# Fitting a nanobody to the helices of an HdeA/HdeB family protein

The site on this HdeA/HdeB family protein from Asticcacaulis posed a problem of mixed chemistry. Its helices displayed nonpolar side chains among charged ones, and covering such a surface displaces water from both. All structures and binding effects described here are computed predictions, not measurements.

Target sequence: MFGRLVMGMMLVAGAAQAQTAVPPAPVPQSSKQELEEFAKGCAAVYLMAADTAKGDDLSQAMVRGASTVDYYRQSTGLTAEQVNQAITDMRDRLTERLARNPQPSLKELRANCDAAFSRAGG

Starting nanobody: EVQLVESGGGLVQPGGSLRLSCAASDYTFSSYIMGWYRQAPGKGREFVAAIIPDGSTYYADSVKGRFTISRDNSKNTVYLQMNSLRAEDTAVYYCAAFRTGGTVKFYWGQGTQVTVSS

Co-folded model of the target and the binder:
């Protein structure tokens, strides 16, 4: 699901994202590697959101997080342990970034990921 | 590493019931969020249900009122009770486990087939 949702749209902001660990939303015709980096970032964002979410918001975070992790695993061919480590590293970098600079917030970063799901529906 | 093994799938008539089980190999099972997902032929995986460590449960709209997720931490097992089954419930059902604290842990089972057909 996530792979079809993401492939059409990815925005490139790589220099800024090197410090924050979350890549920009995809643009049309993004490379496989760019889609994988966006998926890794969004997997971390959704899993962080799931730590504090309740009710339907938790359900959505879990659905989109799991779909994103599955896309990343299938696209990269990594083992479960390699995927888990990559997402852990991304989550830790994002946590550090939010502590230094709370903008954009986790909610704003998640909205960027959610937009990729909406665009794939068209 | 967590290994998840699903069981309980099979062929059932519309309106019937099945109970799926997912046994986990990890003694820290109680700290995991456990979920069920399904995949029909030619479609992506779809969320079905989840249960978090505090016992709270969540369901896809398509299964609310018909499916119940539960867990037995003493047996490292999560269950999906499926009632009032319909043809559109036909899919491979996957158990998933994940934990967000410390090192992120995310694992899938190999799946169990559920077929709802006359």
């Amino acid at each position: 699901m996530f792979g079809r949702l993401v492939m059409g749209m990815m925005l490139v902001a790589g220099a800024a994202q090197a410090q924050t660990a979350v890549p920009p939303a995809p643009v049309p015709q993004s490379s496989k590697q760019e889609l994988e980096e966006f998926a890794k970032g969004c997997a971390a964002v959704y899993l962080m959101a799931a730590d504090t979410a309740k009710g339907d918001d938790l359900s959505q975070a879990m659905v989109r997080g799991a779909s994103t992790v599955d896309y990343y695993r299938q696209s990269t061919g990594l083992t479960a342990e390699q995927v888990n480590q990559a997402i852990t590293d991304m989550r830790d970098r994002l946590t550090e970034r939010l502590a230094r600079n709370p903008q954009p917030s986790l909610k704003e970063l998640r909205a960027n990921c959610d937009a990729a799901f909406s665009r794939a529906g068209g | 590493e967590v290994q998840l093994v699903e069981s309980g799938g099979g062929l059932v008539q519309p309106g019937g019931s099945l109970r799926l089980s997912c046994a986990a190999s990890d003694y820290t099972f109680s700290s995991y969020i456990m979920g069920w997902y399904r995949q029909a032929p030619g479609k992506g995986r779809e969320f079905v249900a989840a249960i978090i460590p505090d016992g709270s449960t969540y369901y896809a709209d398509s299964v609310k009122g018909r499916f119940t997720i539960s867990r037995d931490n003493s047996k490292n097992t999560v269950y999906l009770q499926m009632n009032s089954l319909r043809a559109e419930d036909t899919a491979v059902y996957y158990c998933a486990a994940f934990r967000t604290g410390g090192t992120v842990k995310f694992y899938w089972g190999q799946g169990t087939q559920v077929t709802v057909s006359s």

Numbering is sequential along each chain and follows no antibody scheme.

## CDR1, CDR2 and the base of CDR3

Mutant 1 combined I33M in CDR1 with Y58R in CDR2. Binder I33 had touched target M62, while Y58 lay against target G55 and L58. The mutant ranked far better and became the best design so far. M33 reached target V63 as well as M62, and R58 formed a salt bridge and a backbone hydrogen bond with target D56 while resting on Q60 and V63. Charge pairing and broader packing may both have helped.

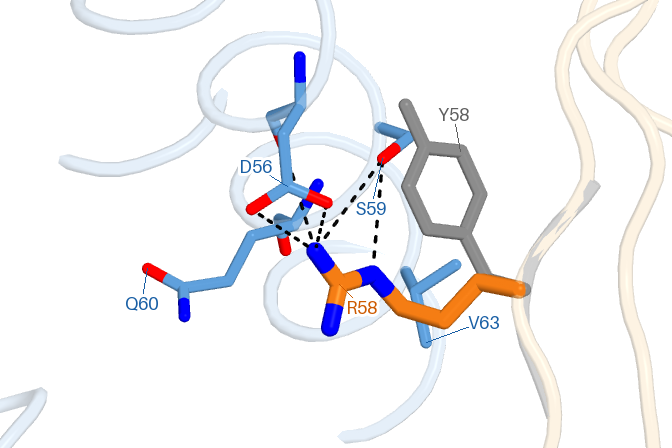
Y58R near target D56, S59, Q60 and V63, with the old side chain gray (overlaid on the new pose), the new one orange and target residues blue. Here and below, any dashes link polar atoms that lie close in one sampled model; only those that persist from model to model count as bonds in the text.

Mutant 2 carried I52F in CDR2 and F98W in CDR3. I52 had covered target L58, S59 and M62, and F98 had met target L47, G65, A66 and V69. The pair was predicted to bind far worse. F52 lost target L58, W98 traded target V69 for M62, and binder R58 lost its salt bridge. The larger side chains may have disturbed the fit.

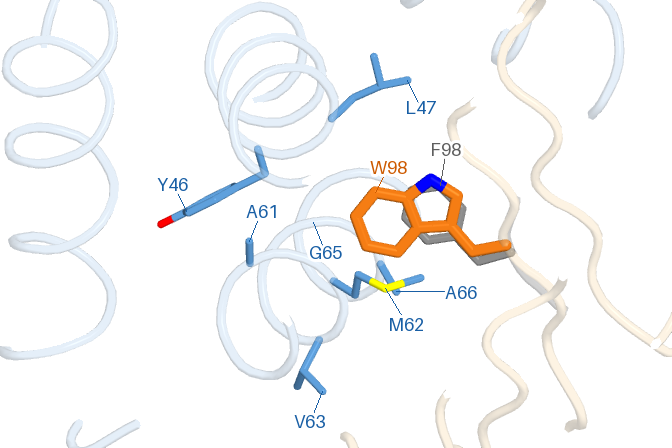
F98W among target L47, M62, G65 and A66.

Mutant 3 brought together A50L, I52V, R58L and F98G. Binder A50, in CDR2, had only grazed target V63, whereas the other three had engaged target residues including M62, D56 and L47, respectively. It ranked far worse. V52 and G98 made no lasting contact, binder L50 brushed target M62, and binder L58 touched only target S59. Lost packing and the missing salt bridge were likely causes.

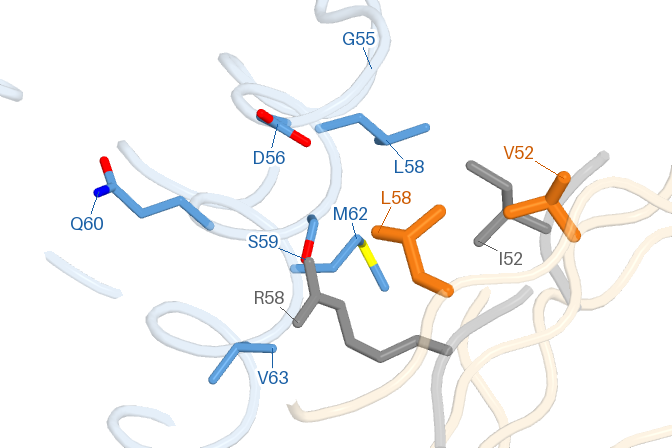
R58L and I52V beside target D56, L58, S59 and M62.

## CDR3 together with CDR2

Mutant 4 joined R58Y to the CDR3 swaps F98L, G102D and V104P. R58 had paired with target D56, and F98 had leaned on target L47. The backbones of G102 and V104 had bonded to target R91 and T88, respectively, with the valine also touching L47 and I87. Predicted binding was worse. Y58 offered no salt bridge, L98 still reached target L47, and D102 kept its backbone bond. P104 retained only target L47, probably in part because proline has no amide hydrogen to donate to T88.

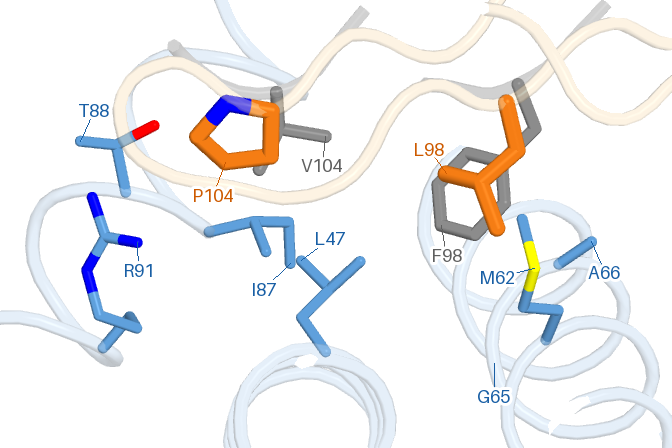
V104P and F98L with target L47, M62, A66, I87 and T88.

Mutant 5 introduced P53L in CDR2 and Y107L in CDR3, where the old residues had rested on target M62 and A80, respectively. It ranked worse. Neither leucine found a stable partner, and binder R58 lost its bond to the target D56 backbone. Leucine's shape apparently suited at least one site poorly.

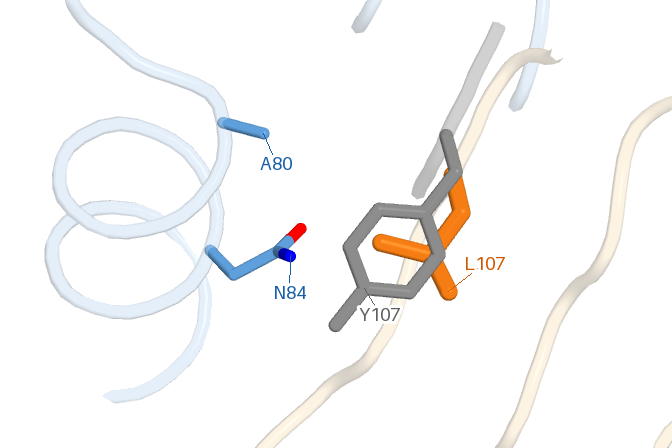
Y107L near target A80 and N84.

In mutant 6, R58F replaced the partner of target D56, and F98E replaced the ring lying on target L47 and A66. The result ranked far worse. No reliable pose emerged, so contacts could not explain it, although placing a carboxylate on a nonpolar patch would plausibly be costly.

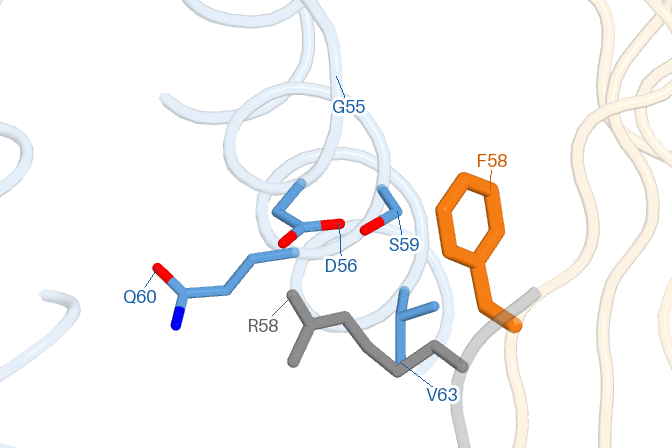
R58F with target D56, S59, Q60 and V63.

Mutant 7 comprised M33I, I52K, R58Y and F98L. M33 and I52 had shared target M62, R58 had held target D56, and F98 had covered target L47. This combination was predicted to bind worse. The pose shifted, with K52 bonding to the backbone of target A50 and A53, and Y58 lying on target K54, G55 and L58. The salt bridges to target D56 and, from framework R45, to target D70 disappeared, perhaps outweighing the new bonds.

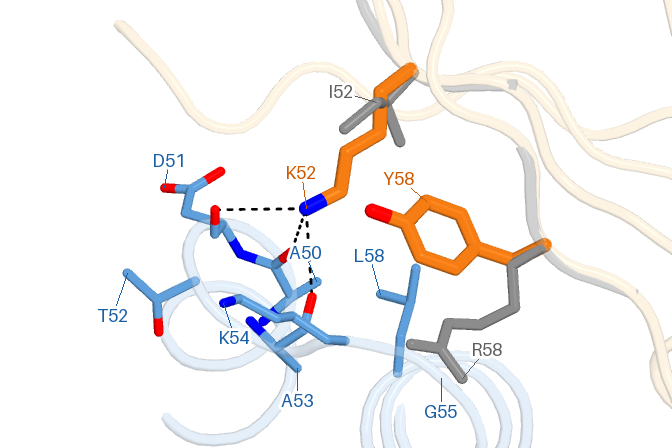
R58Y and I52K near target A50, A53, K54, G55 and L58, with the old binder overlaid on the new pose.

Mutant 8 made the single swap I52Y, at the isoleucine touching target L58, S59 and M62. It ranked worse. The tyrosine kept target M62 and bonded to the S59 backbone, but binder R58 lost both links to target D56. As with phenylalanine, an aromatic ring here seemed to unsettle the nearby arginine.

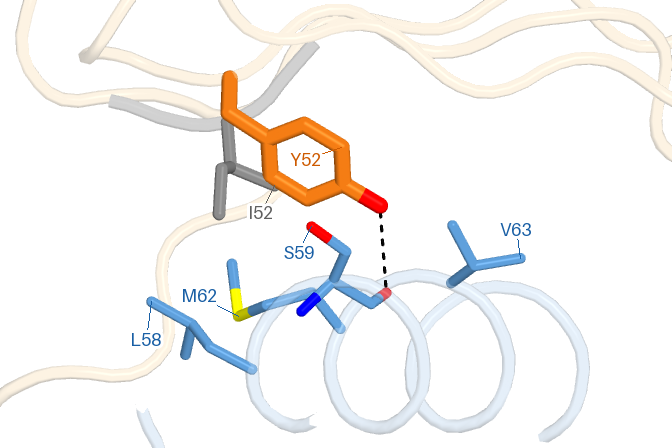
I52Y against target L58, S59, M62 and V63.

## The middle of CDR3

Mutant 9 carried T100I. The threonine had touched target L47 and bonded through its backbone to target R91. The ranking was essentially unchanged, and the swap was not kept. Isoleucine reproduced both contacts, suggesting that extra nonpolar bulk alone offered little.

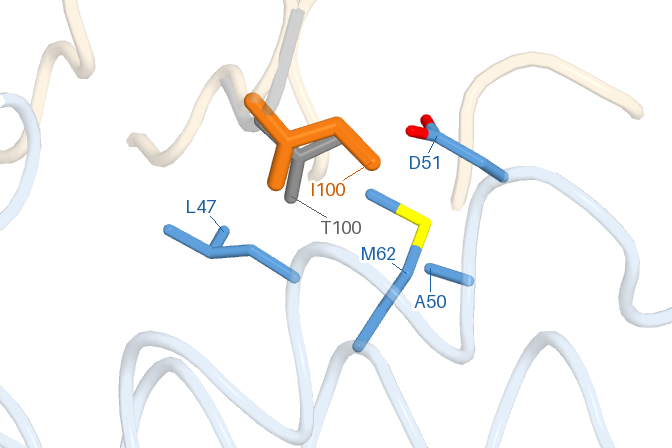
T100I near target L47, A50, D51 and M62.

Mutant 10 carried T100R, at the same threonine beside target L47 and R91. It was predicted to bind better and became the best design so far. R100 kept target L47, touched target A50 and bonded to its backbone, and formed a salt bridge with target D51. Binder G101 took over the backbone bond to R91. The contrast with isoleucine pointed to reach and positive charge as the useful features.

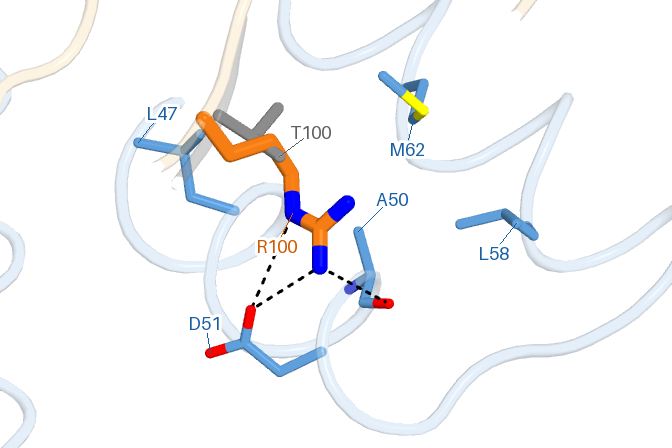
T100R near target L47, A50, D51 and M62.

Mutant 11 changed two glycines whose backbones had bonded to target R91, through G101S and G102F. It ranked worse. Both bonds survived, leaving the result unexplained by contacts. The loop may have needed glycine's conformational freedom.

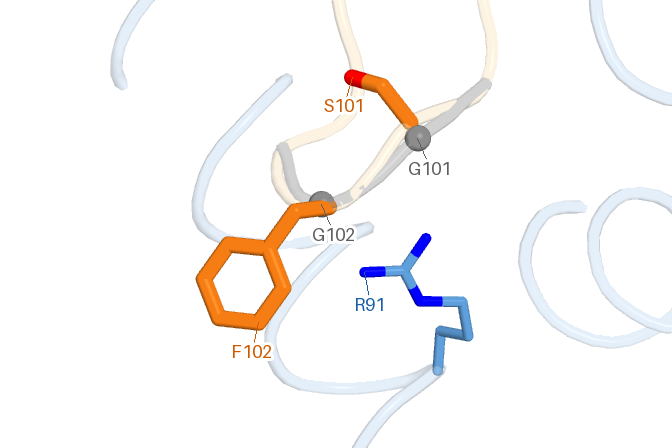
G101S and G102F beside target R91.

## The flanks of CDR3 and the neighbouring loops

Mutant 12 paired M33I with F106L in CDR3. M33 had touched target M62 and V63, while F106 had spanned target A66, V69 and D70. Predicted binding was far worse. I33 lost target V63 and L106 lost target D70. Elsewhere, binder I52 slipped off target M62 and R100 off target L47. Shorter reach at either swapped position may have loosened the interface.

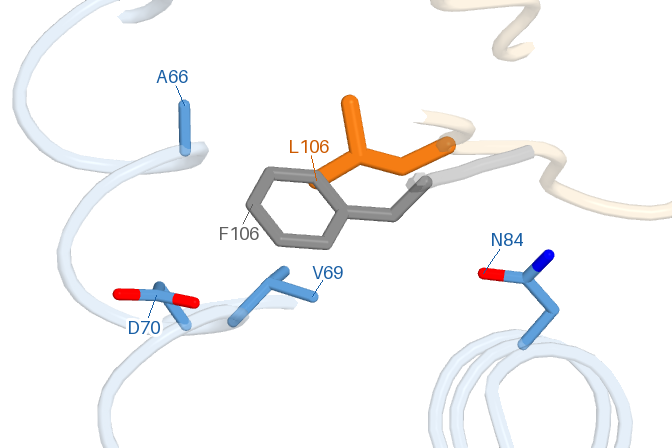
F106L with target A66, V69, D70 and N84.

Mutant 13 contained R58Y and F98L. R58 had been bonded to target D56 and S59, and F98 had sat on target L47 and A66. It ranked worse. Y58 lay against target S59 and V63 without either polar link, and L98 kept only target A66. Losing the salt bridge was a likely cost, though the swaps were not separated.

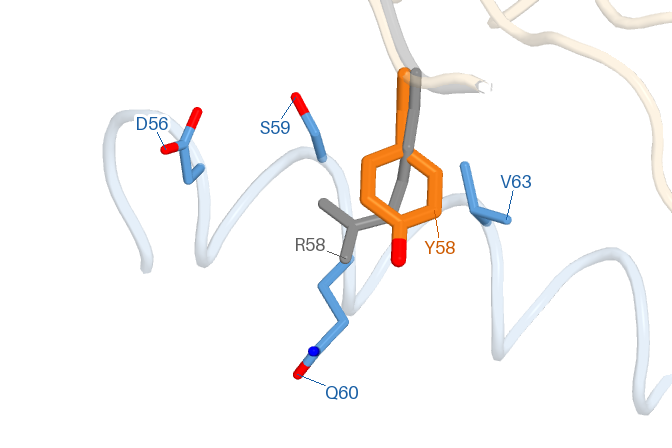
R58Y beside target D56, S59, Q60 and V63.

Mutant 14 combined S56I in CDR2 with F98L, V104I and F106Y. S56 had skimmed target S59, and F98 had touched target L47 and A66. V104 had met target L47, I87 and T88, and F106 target A66, V69 and D70. The mutant ranked better and became the best design so far.

I56 settled on target G55, I104 added packing against target R91, and Y106 gave up target A66 but hydrogen-bonded to D70. L98 kept both its partners, so leucine appeared tolerable in this setting. The added packing and hydrogen bond plausibly helped, but no single swap could be credited.

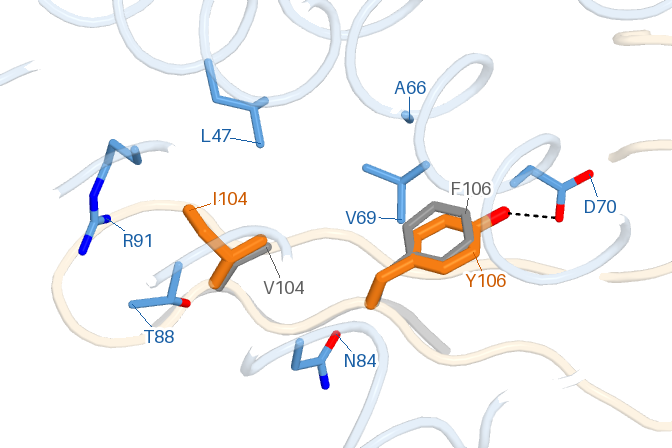
F106Y and V104I among target L47, V69, D70, N84, T88 and R91.

## Polar positions in CDR1 and CDR3

Mutant 15 made the swap S31G at a CDR1 serine with no persistent target contact. It ranked about level and was set aside. Glycine found no partner either, which probably explained the indifference.

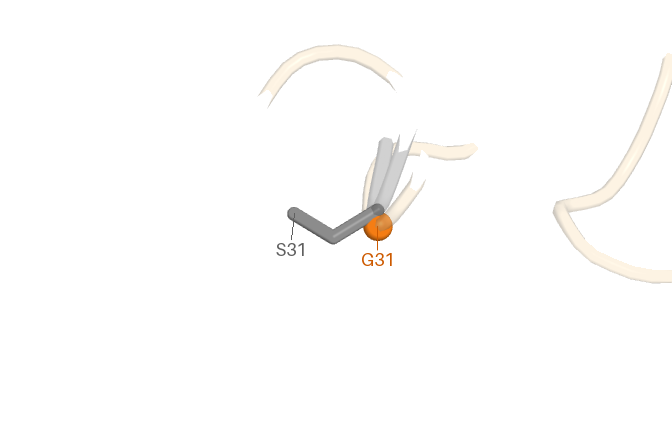
S31G, with no target residue close enough to draw.

Mutant 16 made the swap K105R at a CDR3 lysine that had only brushed target N84. Predicted binding hardly moved, and the lysine stayed. Arginine made the same glancing contact with the same charge, apparently adding nothing.

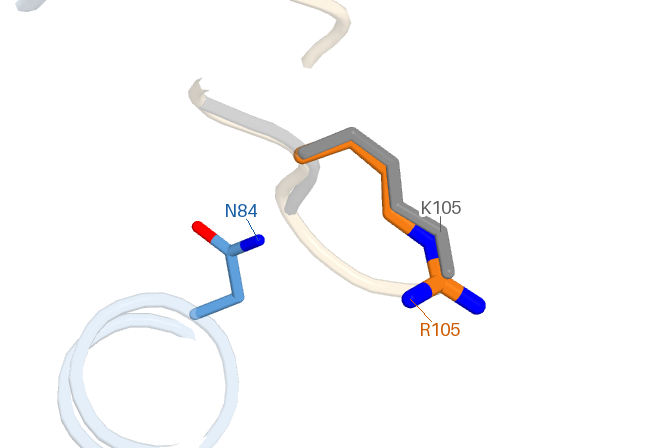
K105R near target N84.

## The interface as a whole

The best design overall was mutant 14, which carried I33M, S56I, Y58R, F98L, T100R, V104I and F106Y. It ranked far better than the start, and its interface was predicted with confidence.

Final nanobody: EVQLVESGGGLVQPGGSLRLSCAASDYTFSSYMMGWYRQAPGKGREFVAAIIPDGITRYADSVKGRFTISRDNSKNTVYLQMNSLRAEDTAVYYCAALRRGGTIKYYWGQGTQVTVSS

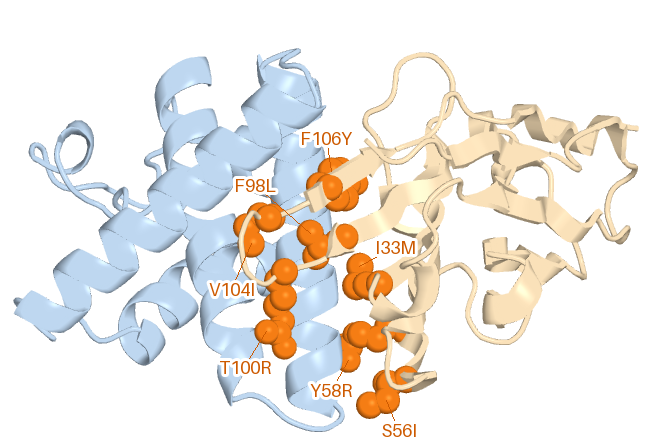
The final complex, with the target pale blue, the binder pale orange and side chains that differ from the start as orange spheres.

The predictions favored a nonpolar centre flanked by matched charges. Binder R58 and R100 paired with target D56 and D51, and framework R45 with target D70. Binder M33, F47 and I52 covered the patch around target M62 and V63, while leucine or phenylalanine at 98 covered target L47 and A66. Along CDR3, the preferred design had a branched aliphatic residue at 104, tyrosines at 106 and 107, and backbone hydrogen bonds to target N84, T88 and R91.

The predictions disfavored an aromatic ring at binder position 52, and every mutant that gave up R58 ranked lower. Other warnings came only from combined swaps: glycine, glutamate or tryptophan at 98, proline at 104, isoleucine at 33, leucine at 53, 106 or 107, and replacement of the glycines at 101 and 102.